# Tuning a minibinder against a Nocardioides BON domain-containing protein

Target, a BON domain-containing protein from Nocardioides (possibly a single domain): MGWMTRLLGGSGRSDAQVEAQLVSAVRALPGVTDSDLVLRTDASGGGSLRGHVAVTGPAAFEQALAAVGRVLGRDGGRIAVYAVGRLPDGSVVAPTDVGFRSRPSGAELHERYR

Starting minibinder, 64 residues: MSFEEFVRETRRKVLQMLEAEYGEEEAKKYLKYFKKVERKNKNHMKFSSYQIYKLVVKEYEKAA

Predicted structure:
């Protein structure tokens, strides 16, 4: 028994397609050395993006957030972004370290970096 | 920064990493071990937030 595939990003994409696009876009960035991003959605169309992103610096993490915003788009307003960056020295960069007041939504990332 | 500010900031970062790895609900269970890790590691101002996060995960898993 499968439930109806949820469509994100205004493009008719399934959750699995969006997750693959997120992973691909983030891993393609020059300052990203690894990522384990996972998209979880619920029946209401809300959800979360989780994962640690290994980055060379805060600027690379910001580029990763920008890529997440591009993939999720305007329709990502119900997706909470829990993703954090890990630096080589063992420190952590979170969205609040790059100017967000709290955990952003996909739509907030899209708007901030459009 | 003060010790209290450092502990508060470290706890916040650890929570963000826990939420990123385990989700919001499960992260709360892990975070309960932050105090124990703090007590066991009095020089924790020399540890990165990620090192403290790993110690918290280790404490939780030992207790489970």
């Amino acid at each position: 028994m499968g439930w109806m595939t949820r469509l994100l990003g205004g493009s008719g994409r399934s959750d699995a397609q969006v997750e693959a696009q997120l992973v691909s876009a983030v891993r393609a960035l020059p300052g990203v050395t690894d990522s384990d991003l996972v998209l979880r959605t619920d029946a209401s169309g809300g959800g979360s993006l989780r994962g640690h992103v290994a980055v060379t610096g805060p600027a690379a993490f910001e580029q990763a957030l920008a890529a997440v915003g591009r993939v999720l788009g305007r329709d990502g307003g119900r997706i909470a972004v829990y993703a954090v960056g890990r630096l080589p020295d063992g420190s952590v960069v979170a969205p609040t370290d790059v100017g967000f007041r709290s955990r952003p939504s996909g739509a907030e990332l899209h708007e901030r970096y459009r | 920064m003060s010790f209290e500010e450092f502990v508060r900031e470290t706890r916040r970062k650890v929570l963000q990493m826990l939420e990123a790895e385990y989700g919001e609900e499960e992260a709360k269970k892990y975070l309960k071990y932050f105090k124990k890790v703090e007590r066991k590691n009095k020089n924790h101002m020399k540890f990165s937030s990620y090192q403290i996060y790993k110690l918290v995960v280790k404490e939780y898993e030992k207790a489970a």

The site centres on target strands carrying Arg50, His52, Val84, Arg86 and Gly90 through Val93. Target loops add Asp36 and Tyr82, and a helix adds Thr96 and Asp97. The binder meets this surface mainly with helices 1 and 3.

All structures and binding effects here are computed, and none has been tested by experiment. Each round mutates the current lead, the best binder so far, which is initially the starting design.

## Helix 1 and the loop before helix 3

Round 1: What does Glu19Lys do in helix 1?

Prediction: The modelled interaction gets weaker. Binder Glu19 rests against target Tyr82 and forms a salt bridge with target Arg103. The lysine variant has no reliable placement, but repulsion from that arginine is a plausible cause.

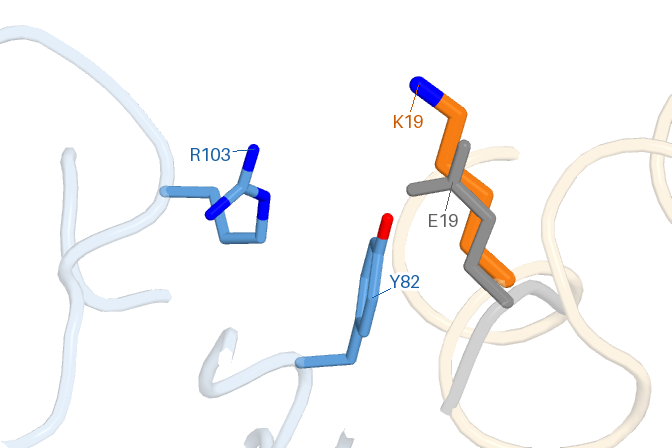
Glu19Lys beside target Tyr82 and Arg103, with the old side chain gray, the new one orange and target residues blue. Each close-up shows one of several predicted models, with close polar atoms joined by dashes; the text follows the consensus of the predictions, so the two can differ.

Round 2: What about Glu19Met at the same position?

Prediction: The mutation is predicted to be harmless, and Glu19 stays. Methionine gives up the salt bridge and tyrosine contact and only grazes target Arg50, suggesting that neither is essential.

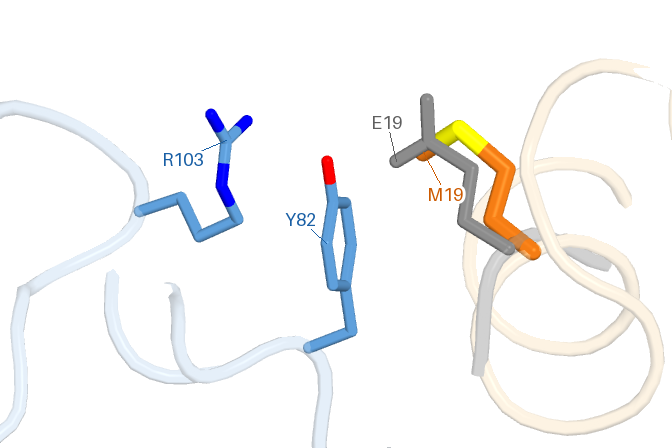
Glu19Met with target Tyr82 and Arg103.

Round 3: How does Lys13Ile fare in helix 1?

Prediction: It is predicted to weaken binding. Binder Lys13 pairs with target Asp97 and hydrogen-bonds to the backbone of target Val92. An isoleucine side chain can do neither, which may explain the loss, though the variant's pose is uncertain.

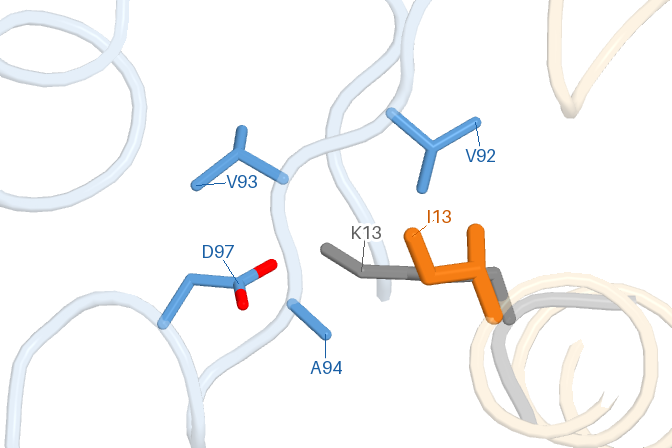
Lys13Ile with target Val92, Val93, Ala94 and Asp97.

Round 4: What follows from Tyr22Asn, further along helix 1?

Prediction: Modelled binding is about the same, and the mutation is not kept. Binder Tyr22 hydrogen-bonds to target Arg50 through its backbone, so the ring may matter little. Asparagine just brushes that arginine.

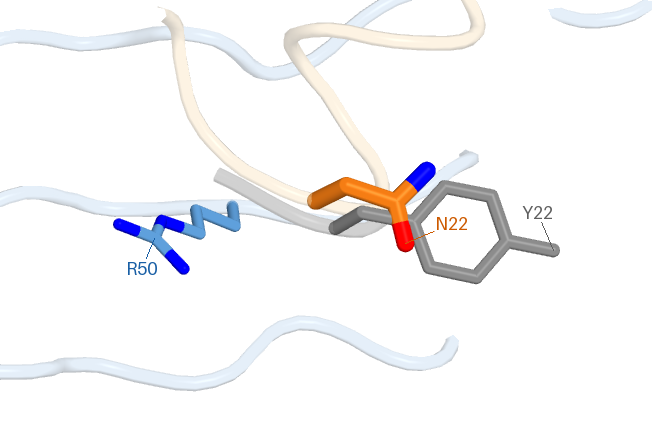
Tyr22Asn with target Arg50.

Round 5: What is the effect of Ser48Asn in the loop?

Prediction: There is no clear predicted gain or loss, so Ser48 stays. Both residues lie against target Gly90, while a hydrogen bond shifts from that glycine's backbone to the backbone of target Asp89. The trade appears even.

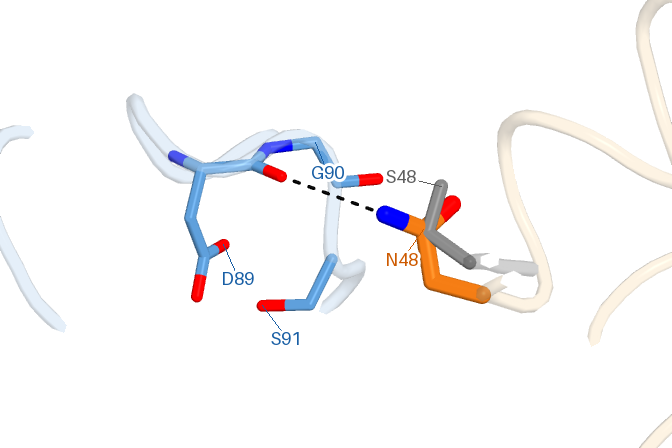
Ser48Asn with target Asp89, Gly90 and Ser91.

Round 6: How does helix 1 respond to Ala20Lys?

Prediction: The result is a large predicted loss. Binder Ala20 nestles against target Val84, and its backbone hydrogen-bonds to that of target Gly51. The variant cannot be placed with confidence, but so close an approach probably leaves no room for lysine.

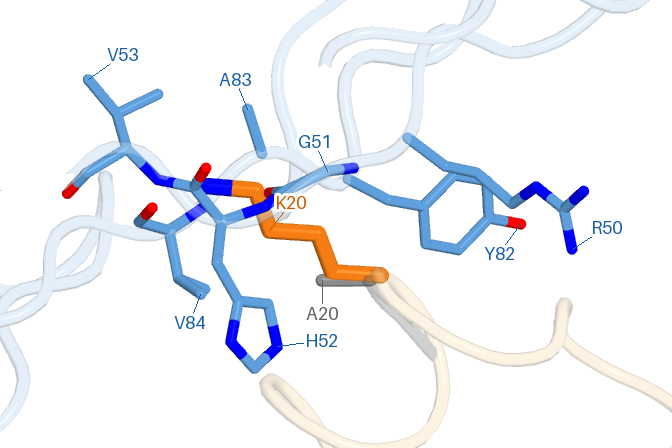
Ala20Lys laid onto the current lead's pose, with target residues including Gly51, His52 and Val84.

Round 7: And with the uncharged Ala20Gln?

Prediction: This variant is expected to be a much weaker binder, and its pose is also uncertain. Since a neutral side chain fares like lysine, bulk near target Gly51 and Val84 seems a likelier problem than charge.

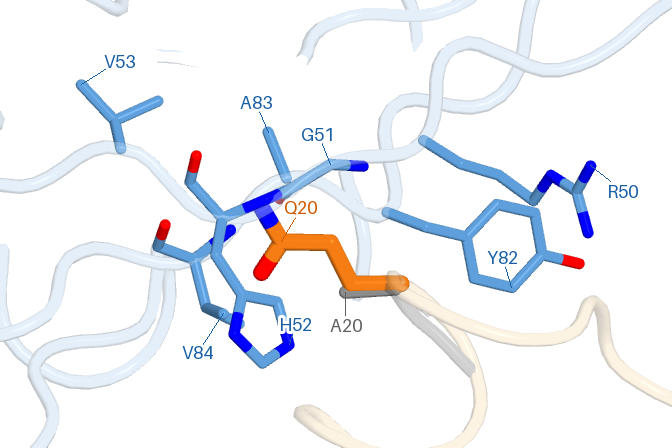
Ala20Gln laid onto the current lead's pose, with target residues including Gly51, Tyr82 and Val84.

## Around target His52, Tyr82 and Asp97

Round 8: What does Arg12Ile+Tyr53Phe do across helices 1 and 3?

Prediction: The pair is predicted to be harmless, and the current lead stands. Binder Arg12 hydrogen-bonds to target Thr96, whereas isoleucine makes no lasting contact. Phenylalanine leans on target His52 as tyrosine does, so both the lost bond and the hydroxyl look dispensable.

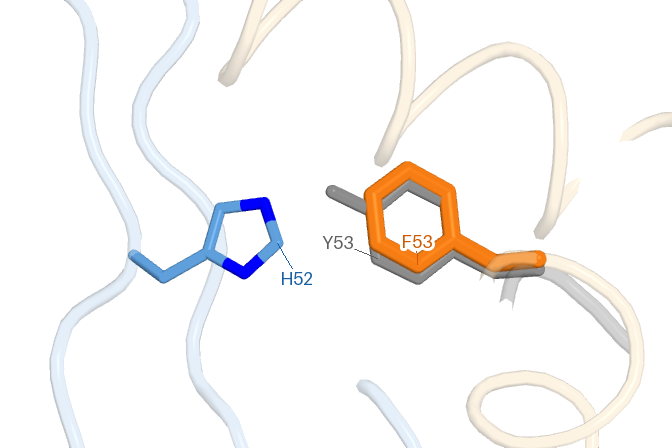
Tyr53Phe with target His52.

Round 9: How does Lys13Leu+Glu24Leu fare across helices 1 and 2?

Prediction: The modelled interaction gets much weaker. Leucine cannot reproduce the polar links from binder Lys13 to target Val92 and Asp97, or the hydrogen bond from binder Glu24 to target Tyr82. No dependable pose emerges, and neither mutation can be blamed alone.

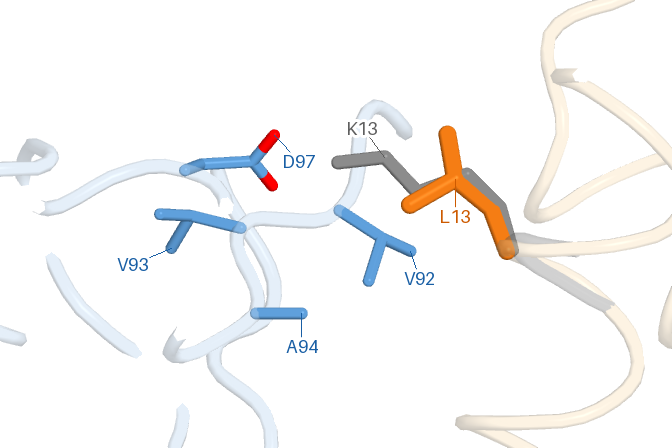
Lys13Leu laid onto the current lead's pose, with target Val92, Val93, Ala94 and Asp97.

Round 10: What happens with Glu19Ile?

Prediction: It is predicted to strengthen binding and joins the current lead. Isoleucine loses the salt bridge to target Arg103 but stays against target Tyr82, while binder Met17 picks up contact with target Arg86. A branched hydrophobic side chain may fit the tyrosine ring better than flexible methionine does.

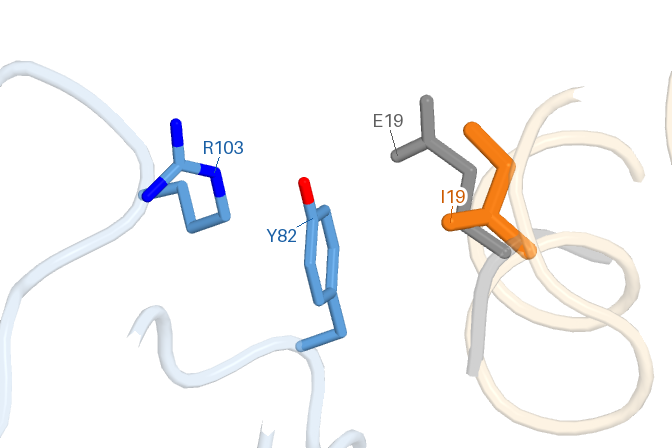
Glu19Ile with target Tyr82 and Arg103.

## Helix 3 and the target strand at Gly90

Round 11: What does Tyr50Leu do in helix 3?

Prediction: It is predicted to be very harmful. Binder Tyr50 lies against target Arg86 and Gly90, sharing a backbone hydrogen bond with the glycine. Leucine may lack the flat surface that suits an arginine neighbour, although its own contacts are unresolved.

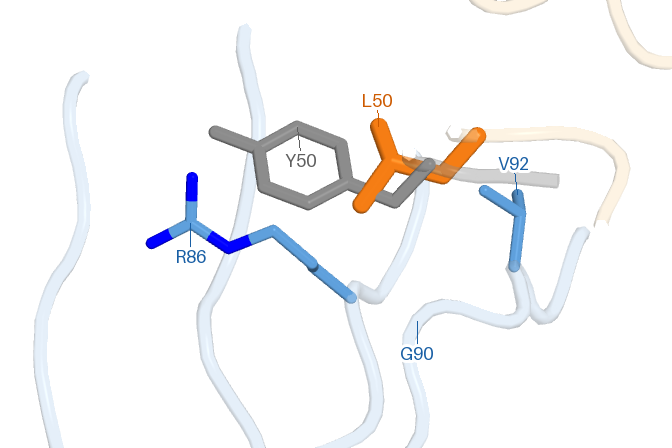
Tyr50Leu with target Arg86, Gly90 and Val92.

Round 12: What about Ser49Gln next door?

Prediction: A large predicted gain makes this the current lead. Binder Ser49 only skims target Gly90 and Val92. Gln49 bonds backbone to backbone with target Gly90, sits against target Ser91 and hydrogen-bonds to the backbone of target Val92. This closer hold on the strand apparently outweighs losing the contact between binder Met17 and target Arg86.

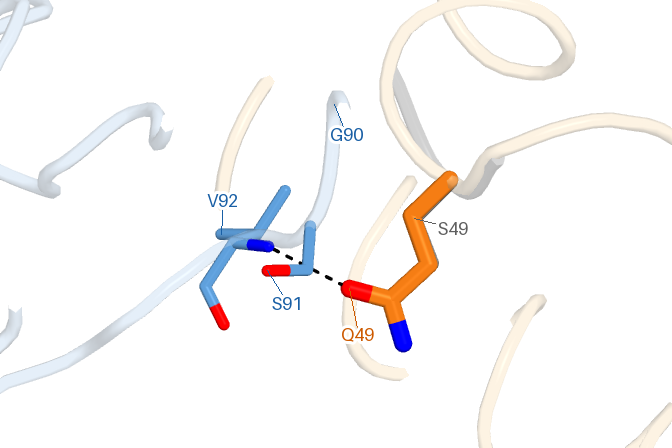
Ser49Gln with target Gly90, Ser91 and Val92.

## Around target Asp36 and Val92

Round 13: What comes of Glu21Lys+His44Phe, in helix 1 and the loop?

Prediction: The pair is predicted to be helpful, and both mutations are kept. Binder Glu21 puts a negative charge near target Asp36. Lysine forms a salt bridge there instead, though a backbone hydrogen bond to target Arg50 disappears. Binder position 44 has no persistent target contact either way, so the charge reversal is the likelier cause, but no variant isolates it.

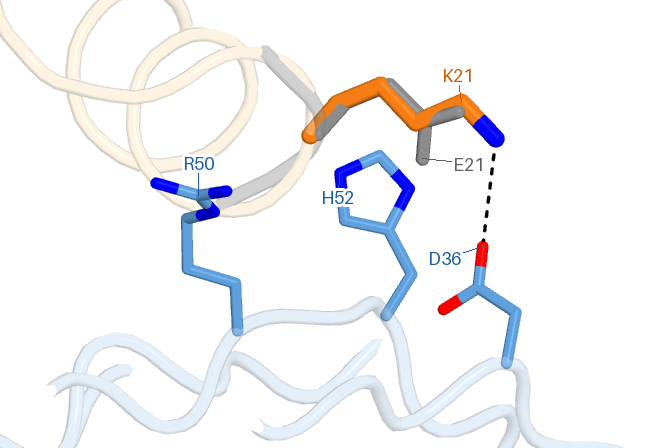
Glu21Lys with target Asp36, Arg50 and His52.

Round 14: How does helix 1 take Lys13Glu+Met17Tyr?

Prediction: The modelled interaction gets far weaker. In the current lead, binder Lys13 engages target Val92 and Asp97, and binder Met17 rests on target His52 and Val92. The variant docks differently: Glu13 has no stable partner, and Tyr17 meets target Ala59, Glu62 and Gln63. Charge repulsion, ring bulk or both could disrupt the original fit.

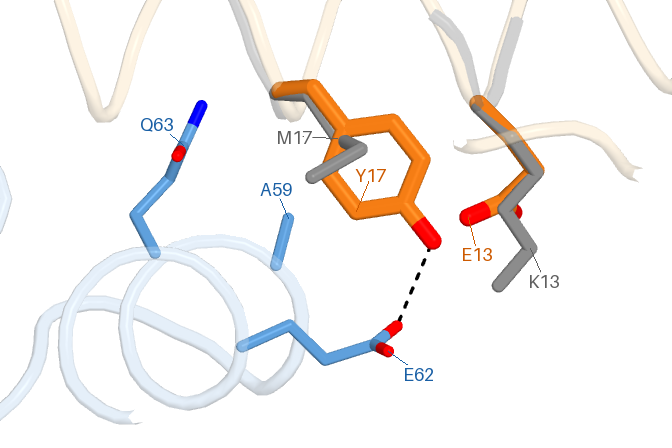
Lys13Glu+Met17Tyr with target Ala59, Glu62 and Gln63, the old binder laid onto the new pose.

Round 15: What does Met17Glu do by itself?

Prediction: It is predicted to weaken binding greatly. Glutamate still touches target His52 and Val92, but the backbone hydrogen bond to the histidine is gone. Burying a charge where nonpolar methionine sits is probably costly.

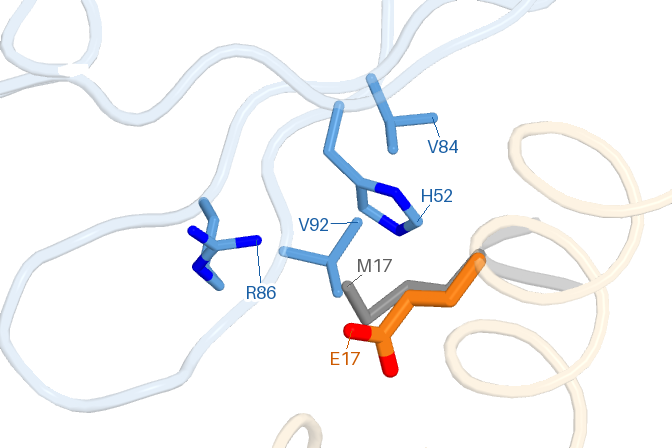
Met17Glu with target His52, Val84, Arg86 and Val92.

Round 16: How does Gln49Asp fare in helix 3?

Prediction: It brings a predicted loss, so Gln49 stays. Aspartate contacts target Ser91 and Val92 and keeps the hydrogen bond to the valine's backbone, but loses the backbone pairing with target Gly90. The shorter, charged side chain may seat the helix less well.

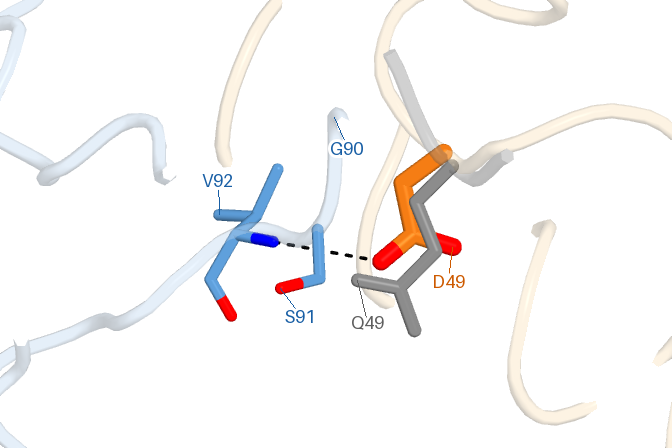
Gln49Asp with target Gly90, Ser91 and Val92.

## The whole interface

The best design in the series carries Glu19Ile+Glu21Lys+His44Phe+Ser49Gln. Its interface is modelled with confidence, and it is expected to be a much stronger binder than the start.

Its sequence: MSFEEFVRETRRKVLQMLIAKYGEEEAKKYLKYFKKVERKNKNFMKFSQYQIYKLVVKEYEKAA

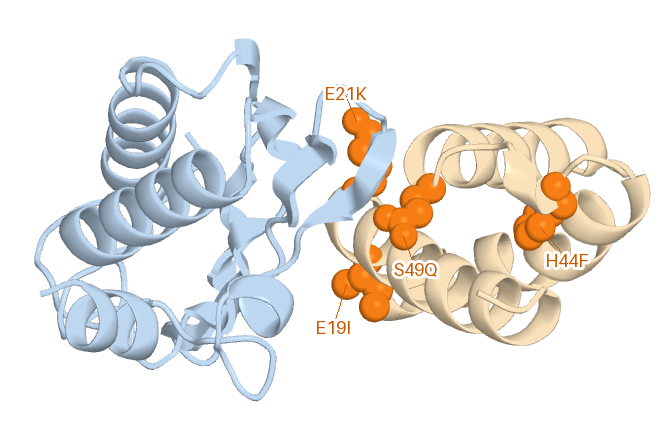
The final complex, with the target pale blue, the binder pale orange and side chains that differ from the start as orange spheres.

What does this target want from a binder?

On helix 1, the predictions favor lysine at 13 for target Asp97 and the Val92 backbone, nonpolar methionine at 17 against target His52 and Val92, and small alanine at 20 beside target Gly51 and Val84. They also favor branched, hydrophobic isoleucine at 19 against target Tyr82, and probably a positive charge at 21 facing target Asp36. On helix 3, they favor neutral, polar glutamine at 49 along the target's Gly90 to Val92 strand, and aromatic tyrosine at 50 against target Arg86.

Binder positions 12, 22, 48 and 53 appear to tolerate the mutations tried. The predictions argue against long side chains at 20, glutamate at 17, aspartate at 49, lysine at 19, leucine at 50 and giving up the lysine at 13.